# Reading a nanobody interface on ATP synthase subunit F

An arginine stands on a helix of our target, beside a phenylalanine and a leucine, offering a charge and a greasy patch side by side. The target is subunit F of an archaeal A-type ATP synthase, and the binder is a nanobody. Every structure and binding effect here is computed, not measured.

Target sequence: MAGMEIVAIGDRDTVIGFKLAGVSSAFEVDDPESAKRILKDVFQMQNVGVVIITEKLADQIRAFIERLTESADLPILIEVPDKTGPKGGPDPIQALIKKAVGIEIKI

Starting nanobody: QVQLQESGGGLVQAGGSLRLSCAASGNTLGILAMGWYRQAPGKEREFVAGIIKSGKTKYADSVKGRFTISRDNAKNTVYLQMNSLKPEDTAVYYCAVEQLSDDPDDDFVLYWGQGTQVTVSS

Structure prediction before any mutation:
């Protein structure tokens, strides 16, 4: 969708990597309650198409994410491993795809 | 802080049709799902139909093929078109809205309307 934003939520290294890759909003979060608060805000926004969250945070709020995504199918929620942000790659989506097919790129 | 106003109930002959409306007002930001429940005398309140923002719908088995739910997001209004009505559809119909909650103890809140009576005579 033209004009739709991407939001990322994760640890410091993940956030730095997504910001370097050009993600417009990235939030450093170290606790599940802050992650829930940001997700609530993001799901109320009209201009967000994708939200990316690290698997470690998502696992700590699994029940919330399941119920939230059952009641709302936009923005699209994507989970990524904590240590596979764009640290060694230029595109977080490409890193996720490569991991799904069993290929990891090291720096 | 969401107020719900239902309308469209009434008395109708079996085989007839009615259209229910429910308008949400107040703080409507964060509304996720809208829908309808019903309660017949002496029975528990039961789910009838629901719709999320994308337009995906769910129906109770007892109303599939006869009832259609739709939503006007600009007006924050949900509709229930009820066709081929049966005496068993007689109930108070309640609008329900699920919204994200700021409460740290409850992530979601469900608001209810006051209800509108639907009576189907044989």
């Amino acid at each position: 969708m033209a004009g739709m934003e991407i939001v990322a939520i994760g640890d410091r290294d993940t956030v730095i990597g997504f910001k370097l890759a050009g993600v417009s909003s990235a939030f450093e979060v170290d606790d599940p309650e802050s992650a829930k608060r940001i997700l609530k805000d993001v799901f109320q926004m009209q201009n967000v198409g994708v939200v990316i969250i690290t698997e470690k945070l998502a696992d700590q709020i699994r029940a919330f994410i399941e119920r939230l995504t059952e009641s709302a199918d936009l923005p699209i929620l994507i989970e990524v491993p904590d240590k596979t942000g764009p640290k060694g790659g230029p595109d977080p989506i490409q890193a996720l795809i490569k991991k799904a097919v069993g290929i990891e790129i090291k720096i | 802080q969401v107020q719900l106003q239902e309308s469209g109930g009434g008395l109708v002959q079996a085989g007839g049709s009615l259209r229910l409306s429910c308008a949400a007002s107040g703080n409507t930001l964060g509304i996720l799902a809208m829908g309808w429940y019903r309660q017949a005398p002496g029975k528990e309140r039961e789910f009838v139909a629901g719709i999320i923002k994308s337009g995906k719908t769910k129906y109770a088995d007892s109303v599939k093929g006869r009832f259609t739910i739709s939503r006007d997001n600009a007006k924050n209004t949900v509709y229930l078109q009820m066709n081929s009505l049966k005496p068993e559809d007689t109930a108070v119909y309640y609008c329900a809205v699920e919204q994200l909650s700021d409460d740290p103890d409850d992530d979601f809140v469900l608001y209810w309307g006051q209800g509108t009576q639907v009576t189907v005579s044989s």

Numbering runs sequentially along each chain, with no antibody scheme. On the target, the site spans a helical stretch from Lys36 to Gln44, another from Phe64 to Ser71 that includes our Arg67, and a loop bearing Ala72 and Asp73. Every replacement is made in the binder, and each mutant is built on and compared with the current lead, initially the starting nanobody.

## 1. L32T/S101T

Leu32 in CDR1 rests against the target's Ser71, and the backbone of Ser101 in CDR3 hydrogen-bonds to the target's Lys40. Does L32T/S101T sacrifice predicted binding strength?

Yes, a great deal. The mutant finds no reliable placement on the target. Threonine branches close to the backbone and is shorter than leucine, so it may strain a loop or leave a gap, but we cannot say which replacement is responsible.

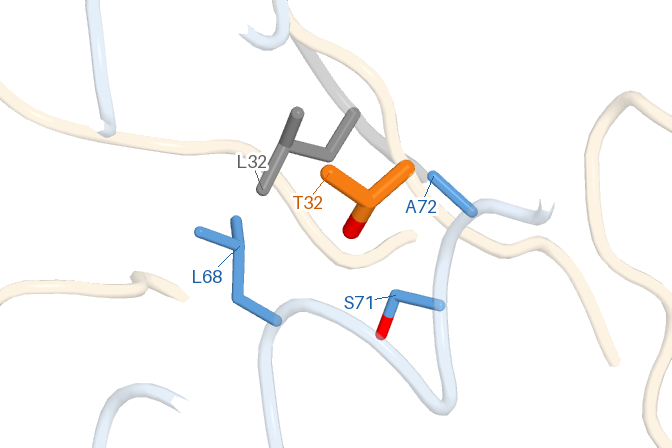
L32T near the target's Leu68, Ser71 and Ala72, with the old side chain gray, the new one orange and target residues blue. The close-ups each come from a single predicted structure, whose polar contacts are dashed; the text goes by what most predictions agree on, which may be fewer bonds.

## 2. G30D/L32G/I52S

Gly30 grazes the target's Gln44, Leu32 meets its Ser71, and Ile52 in CDR2 covers its Ser71 and Asp73. With G30D/L32G/I52S, would the modelled complex be more or less stable?

Far less stable, with no trustworthy binding arrangement. Shrinking both hydrophobic side chains plausibly strips the cover from the target's Ser71, though the new charge could also contribute.

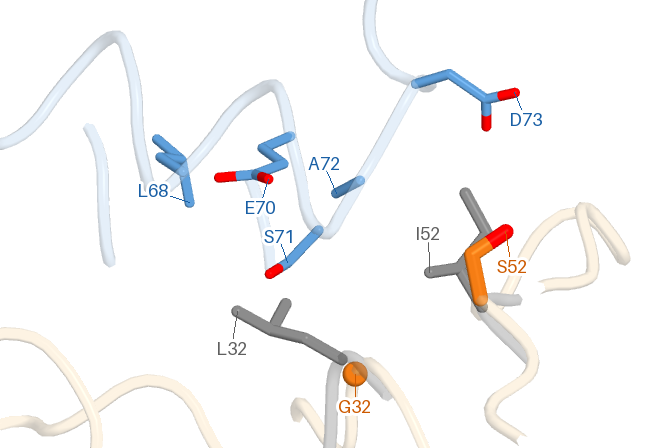
I52S and L32G, laid onto the earlier design's pose, beside the target's Glu70, Ser71 and Asp73.

## 3. L29F/P104K/V109T

Leu29 in CDR1 lies against the target's Gln44. In CDR3, Pro104 brushes the target's Glu33, and Val109 has no lasting contact. Would you rate L29F/P104K/V109T positive, negative or null for predicted affinity?

Positive, most likely, and this mutant becomes the current lead. Phe29 still meets the target's Gln44, Lys104 and Thr109 remain peripheral, and the binder's Lys56 loses its salt bridge to the target's Asp73. These contacts do not explain the gain.

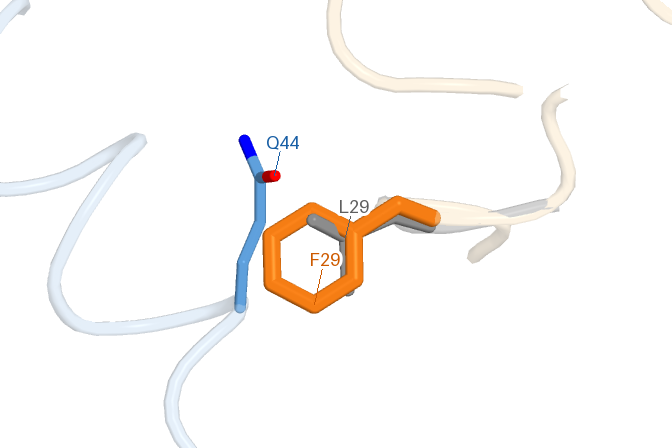
L29F beside the target's Gln44, with the old binder laid onto the new pose.

## 4. L110D

Leu110 in CDR3 has no consistent partner on the target. Is complex formation predicted to be favoured or disfavoured by L110D?

Favoured, so we carry it forward. Asp110 forms a salt bridge with the target's Arg67, which already pairs with the binder's Glu98. Arginine's broad guanidinium group can engage more than one carboxylate, and this added pairing probably explains the gain.

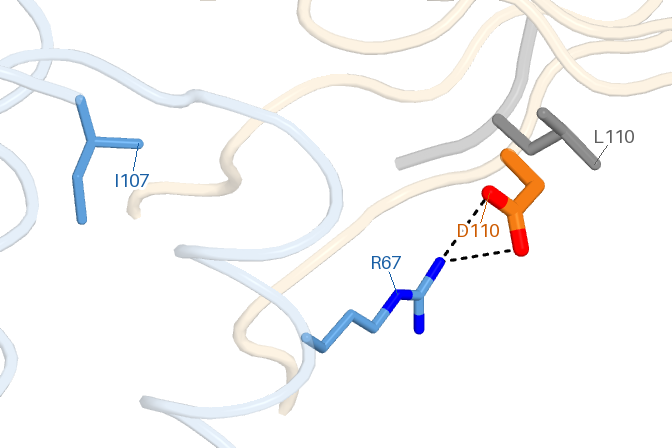
L110D with the target's Arg67 and Ile107.

## 5. G30L/F108W/D110Q

Gly30 skims the target's Gln44, Phe108 in CDR3 nestles against its Phe64, Arg67 and Leu68, and Asp110 pairs with that arginine. Do you expect G30L/F108W/D110Q to hold the target more firmly than the current lead does?

No, much less firmly in the prediction. Leu30 gains contact with the target's Lys40, Phe43 and Gln44, but Trp108 misses its Phe64 and Gln110 abandons its Arg67. The target's Lys36 also switches from the binder's Asp107 to Asp106, which now lies near the like-charged target Glu33. The new packing apparently cannot pay for a disturbed CDR3.

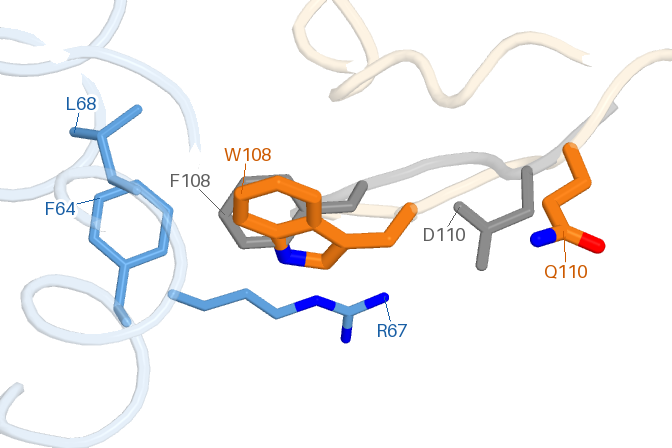
F108W and D110Q beside the target's Phe64, Arg67 and Leu68.

## 6. L100F/D103E/D110V

Leu100 in CDR3 leans on the target's Lys40 and Gln44, Asp103 just reaches its Lys40, and Asp110 bridges to its Arg67. Is L100F/D103E/D110V likely to strengthen binding in the model?

No, it probably weakens it. Phe100 extends to the target's Phe43 and Leu68, and the binder's Lys53 gains a hydrogen bond to the target's Gln44. However, Glu103 makes no stable contact and Val110 cannot form a salt bridge, a loss that may outweigh the wider packing.

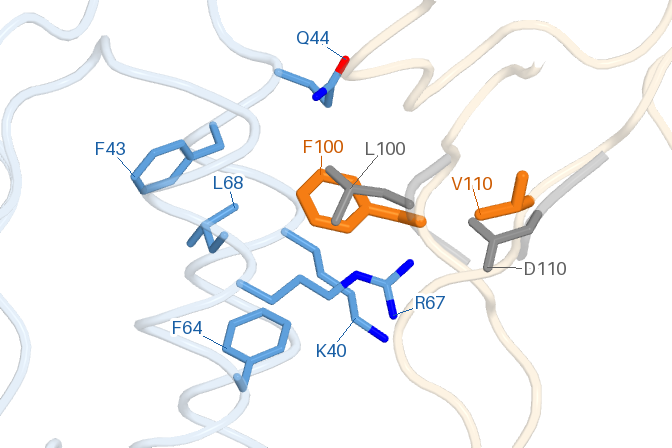
L100F and D110V among the target's Lys40, Phe43, Gln44, Arg67 and Leu68.

## 7. S54G/F108V

Ser54 in CDR2 hydrogen-bonds to the target's Asp73, while Phe108 spans its Phe64, Arg67 and Leu68. Does S54G/F108V cost predicted binding strength?

Yes, heavily. Gly54 has no hydroxyl to offer, and Val108 reaches only the target's Arg67. Either loss could matter, and a new hydrogen bond from the binder's Lys53 to the backbone of the target's Phe43 does not compensate.

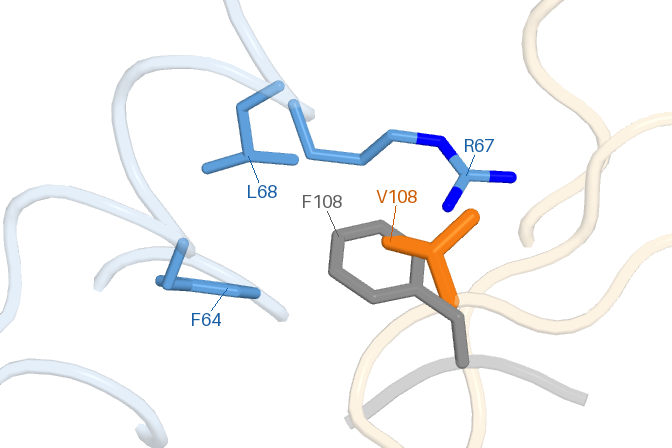
F108V beside the target's Phe64, Arg67 and Leu68.

## 8. K104P

Lys104 only brushes the target's Glu33. If K104P restored the original proline, would the computed complex be more or less stable?

About equally stable, and the current lead keeps its lysine. Proline makes the same glancing contact, which suggests that the gain in mutant 3 owed little to this position.

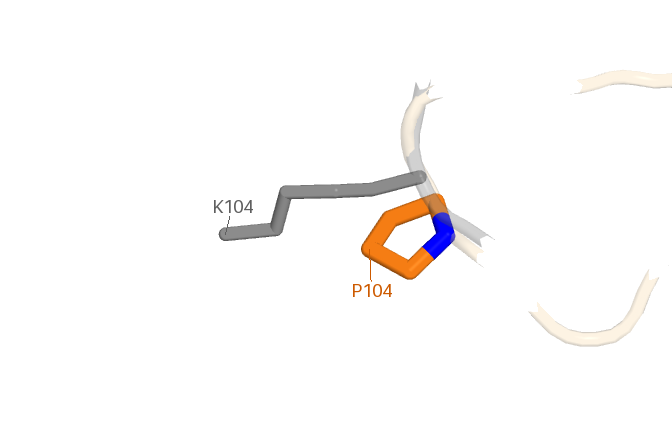
K104P, with no target residue close enough to be drawn.

## 9. I52L/L100G

Ile52 sits on the target's Ser71 and Asp73, and Leu100 on its Lys40 and Gln44. Is I52L/L100G positive, negative or null for predicted affinity?

Strongly negative, most likely, and the binder has no dependable position on the target. Leucine shifts a branch point, while glycine removes a side chain and loosens CDR3. The latter looks more drastic, but this mutant cannot separate them.

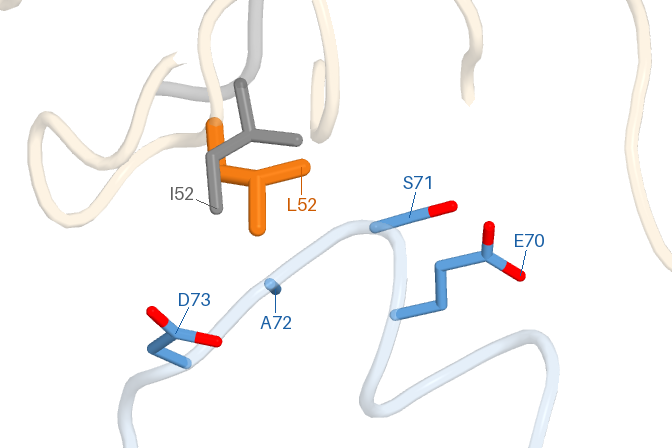
I52L beside the target's Glu70, Ser71, Ala72 and Asp73.

## 10. I52K

Ile52 packs against the target's Ser71 and Asp73, with its acidic Glu70 nearby. Does the model favour or disfavour complex formation after I52K?

It strongly disfavours it. Lys52 still touches the target's Ser71 and hydrogen-bonds to the backbone of its Glu70, but forms no salt bridge and loses the packing on Asp73. The binder's Lys53 again bonds to the backbone of the target's Phe43. Despite the neighbouring acids, this spot seems to need isoleucine's compact nonpolar shape.

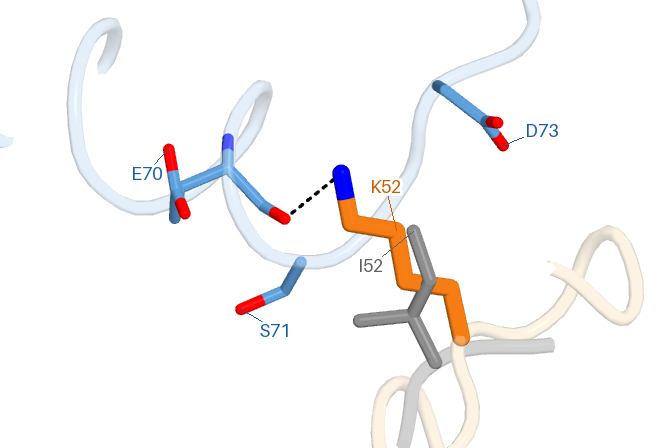
I52K beside the target's Glu70, Ser71 and Asp73.

## 11. D106L

Asp106 in CDR3 lies at the edge of the site, grazing the target's Lys40. Would you expect D106L to leave the target more firmly bound?

No, about as firmly by prediction, so Asp106 stays. The backbone of Leu106 hydrogen-bonds to the target's Lys40, while the binder's Asp107 loses its packing and salt bridge with that lysine. The gain and loss may roughly cancel.

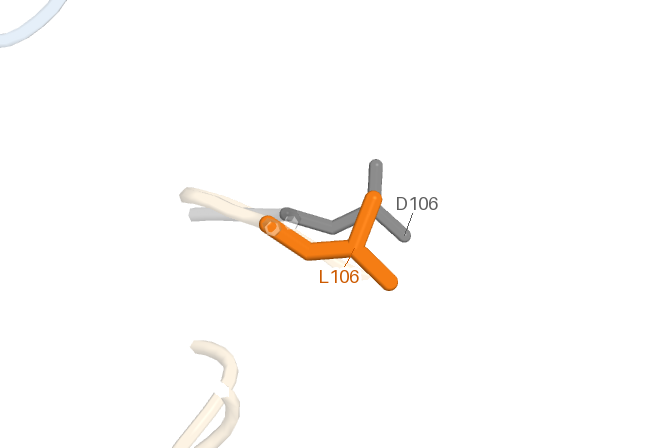
D106L, with no target residue near enough to be drawn.

## 12. F29S/D102H

Phe29 rests on the target's Gln44, and Asp102 in CDR3 has no regular contact. Is F29S/D102H likely to strengthen predicted binding?

Yes, likely, and it becomes the current lead. Ser29 hardly reaches the target's Gln44, but His102 hydrogen-bonds to that glutamine and packs along the target's Lys40. Histidine suits both jobs, with a flat ring and polar nitrogens. It is the plausible source of the gain, although neither replacement is tested alone.

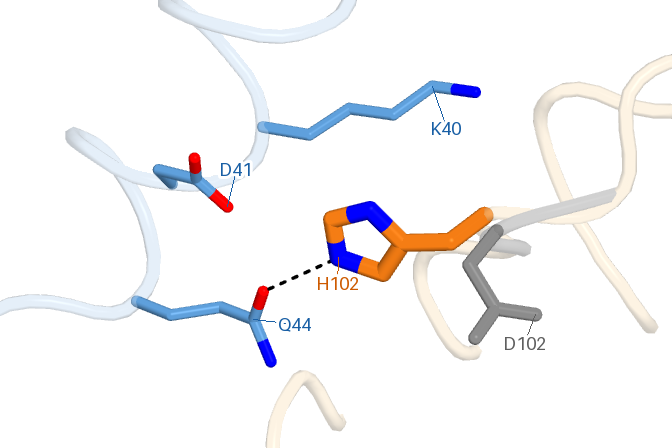
D102H beside the target's Lys40, Asp41 and Gln44.

## 13. D107W

Asp107 in CDR3 packs against the target's Lys36, Lys40 and Phe64, forming salt bridges with the lysines. Does D107W give up predicted binding strength?

Yes, it does. Trp107 keeps the packing and adds the target's Arg37, and the binder's Asp103 and Asp106 gain backbone hydrogen bonds to the target's Lys40. But the salt bridges vanish, and His102 slips off that lysine. This basic patch appears to value charge above bulk.

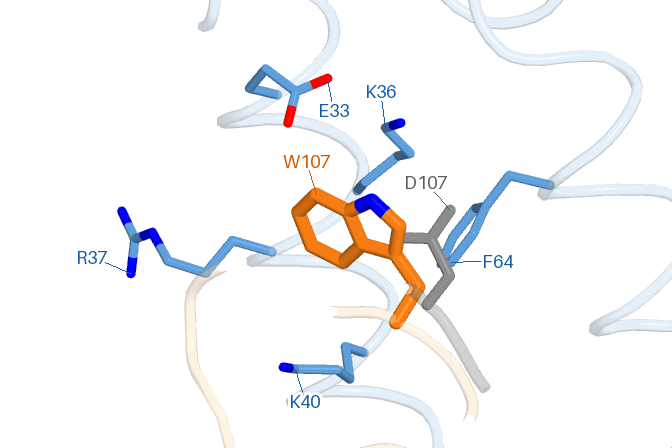
D107W among the target's Glu33, Lys36, Arg37, Lys40 and Phe64.

## 14. I52M/K58S/D107S

Ile52 now covers the target's Ser71, Ala72 and Asp73, Lys58 in CDR2 pairs with its Glu70, and Asp107 pairs with its Lys36 and Lys40. Would I52M/K58S/D107S make the modelled complex more or less stable?

Much less stable. Met52 shifts toward the target's Glu70, Ser58 loses touch, and Ser107 offers only a hydrogen bond to the target's Lys36 and packing on its Phe64. The binder's Ser54 and Glu98 also lose hydrogen bonds, though its Leu32 and Lys53 gain contacts. Removing charge pairs at both ends of the site probably compounds the shift in CDR2.

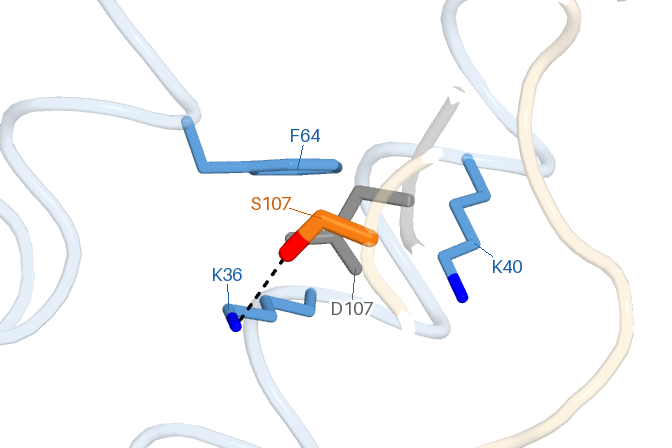
D107S beside the target's Lys36, Lys40 and Phe64.

## 15. G30L/S54L/L100Y

Gly30 lightly touches the target's Gln44, Ser54 bonds to its Asp73, and Leu100 lies on its Lys40 and Gln44. How would you rate G30L/S54L/L100Y for predicted affinity?

Very negative, most likely, with no credible docked structure. Each replacement adds bulk, and Leu54 also removes a hydroxyl. Crowding is a reasonable guess, but there are no dependable contacts to confirm it.

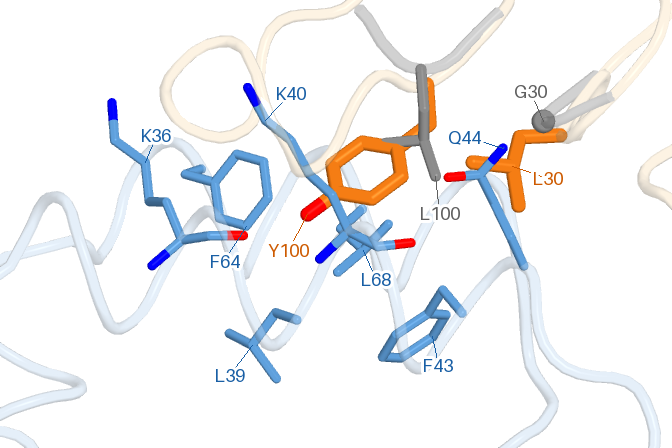
L100Y and G30L, laid onto the earlier design's pose, near the target's Lys40, Phe43, Gln44 and Leu68.

## 16. K58R/D107N

Lys58 forms a salt bridge with the target's Glu70, as Asp107 does with its Lys36 and Lys40. Is the modelled complex favoured or disfavoured by K58R/D107N?

Disfavoured. Arg58 preserves its salt bridge, whereas Asn107 hydrogen-bonds to the target's Lys40, keeps touching its Phe64 and loses its Lys36. Asparagine has nearly aspartate's shape without the charge, so lost charge is the likelier cause, in agreement with D107W.

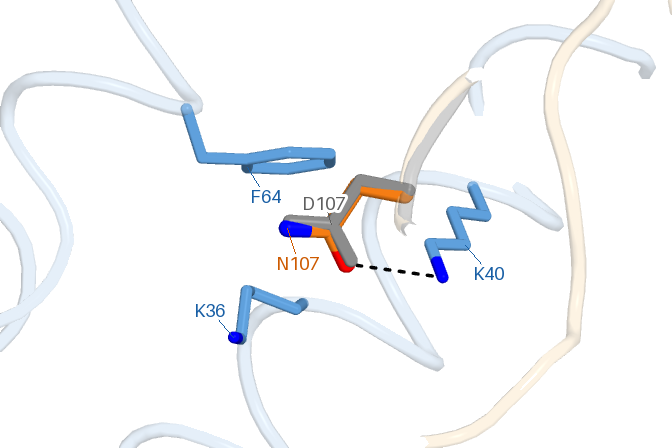
D107N beside the target's Lys36, Lys40 and Phe64.

## 17. L32F/I52Y/D110L

Leu32 and Ile52 converge on the target's Ser71, and Asp110 engages its Arg67. Do you expect a firmer hold from L32F/I52Y/D110L?

No, a far weaker one is predicted, and no convincing complex emerges. The aromatic rings may overfill the space around the target's Ser71, while Leu110 undoes the replacement that helped in mutant 4.

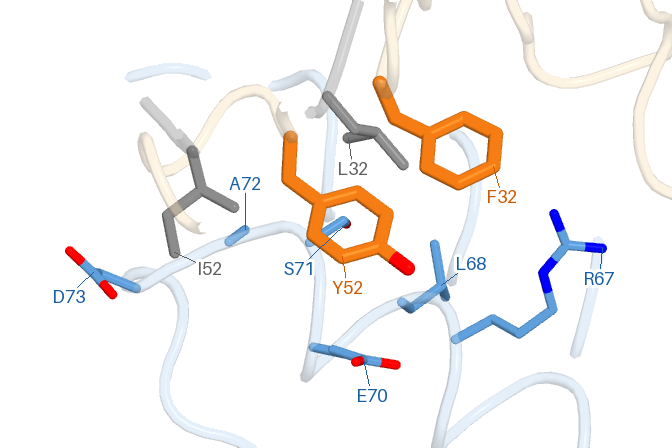
I52Y and L32F beside the target's Arg67, Leu68, Glu70, Ser71 and Asp73.

## 18. A33G/D106L/D110E

Ala33 in CDR1 just meets the target's Ser71, Asp106 skims its Lys40, and Asp110 pairs with its Arg67. Is A33G/D106L/D110E likely to strengthen computed binding?

No, it probably weakens it severely, leaving the binder's placement uncertain. D106L alone was neutral in an earlier lead, so suspicion falls on a loosened CDR1, glutamate's extra length, or the combination. The cause remains open.

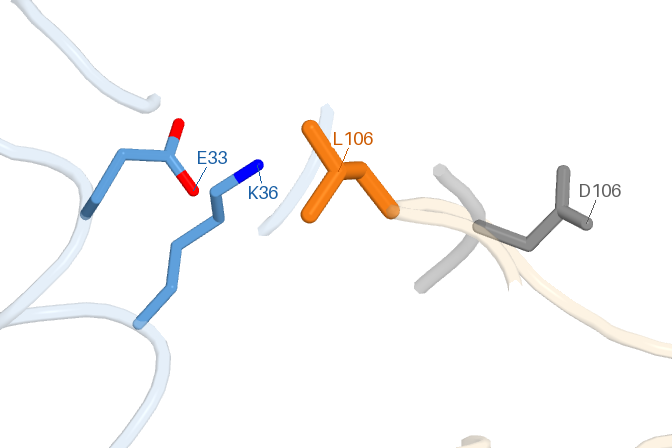
D106L, laid onto the earlier design's pose, near the target's Glu33 and Lys36.

## 19. D110W

Asp110 holds the target's Arg67 through a salt bridge, and aromatic rings can also stack against arginine. Does D110W sacrifice predicted binding strength?

Yes, by a wide margin. Trp110 scarcely reaches the target's Arg67, so no stacking replaces the lost salt bridge. As with L110D, the evidence points to the value of a carboxylate here, and the ring's bulk may add a cost of its own.

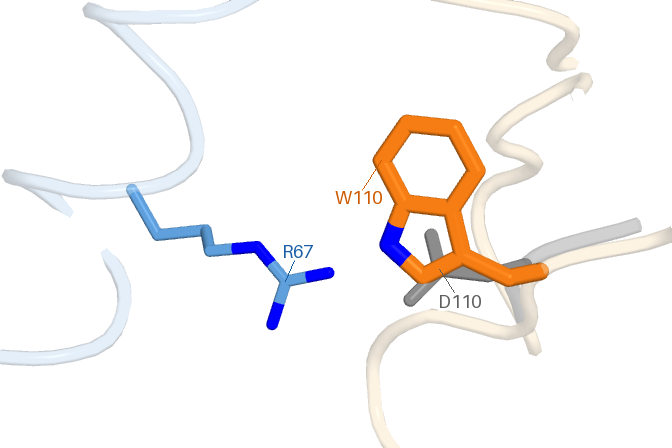
D110W beside the target's Arg67.

## What does this target want?

The best design is mutant 12, which carries L29S/D102H/P104K/V109T/L110D relative to the start. It is predicted to bind far better than the starting nanobody, with a confidently modelled interface.

Final nanobody: QVQLQESGGGLVQAGGSLRLSCAASGNTSGILAMGWYRQAPGKEREFVAGIIKSGKTKYADSVKGRFTISRDNAKNTVYLQMNSLKPEDTAVYYCAVEQLSHDKDDDFTDYWGQGTQVTVSS

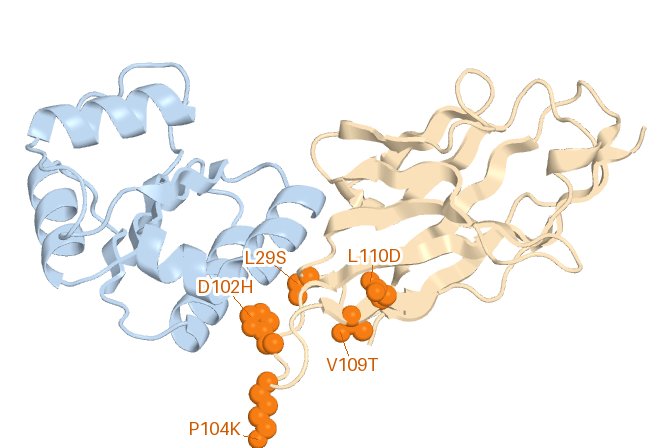
The whole final complex, with the target pale blue, the binder pale orange and side chains that differ from the start as orange spheres.

The predictions favour acidic CDR3 side chains facing the target's basic residues: Asp107 for Lys36 and Lys40, and Glu98 with Asp110 for Arg67. Single replacements support both aspartates, while Glu98 is never varied. They also favour Phe108 on the target's patch of Phe64, Arg67 and Leu68, and Leu100 with a polar ring, His102, along its Lys40 and Gln44, where the Ser101 backbone adds a hydrogen bond.

Around the target's Ser71, the preference is for medium-sized aliphatic side chains, Leu32 and especially Ile52. Beside them, the favoured designs keep the Ser54 hydroxyl for the target's Asp73 and a positive charge at binder position 58 for its Glu70, though these positions change only alongside others. Binder positions 29, 104 and 106 appear more forgiving.

The predictions argue against neutralising Asp107 or Asp110, putting lysine at position 52, and shrinking or enlarging the hydrophobic pair over the target's Ser71. In these models, extra packing does not make up for a lost salt bridge at position 107 or 110.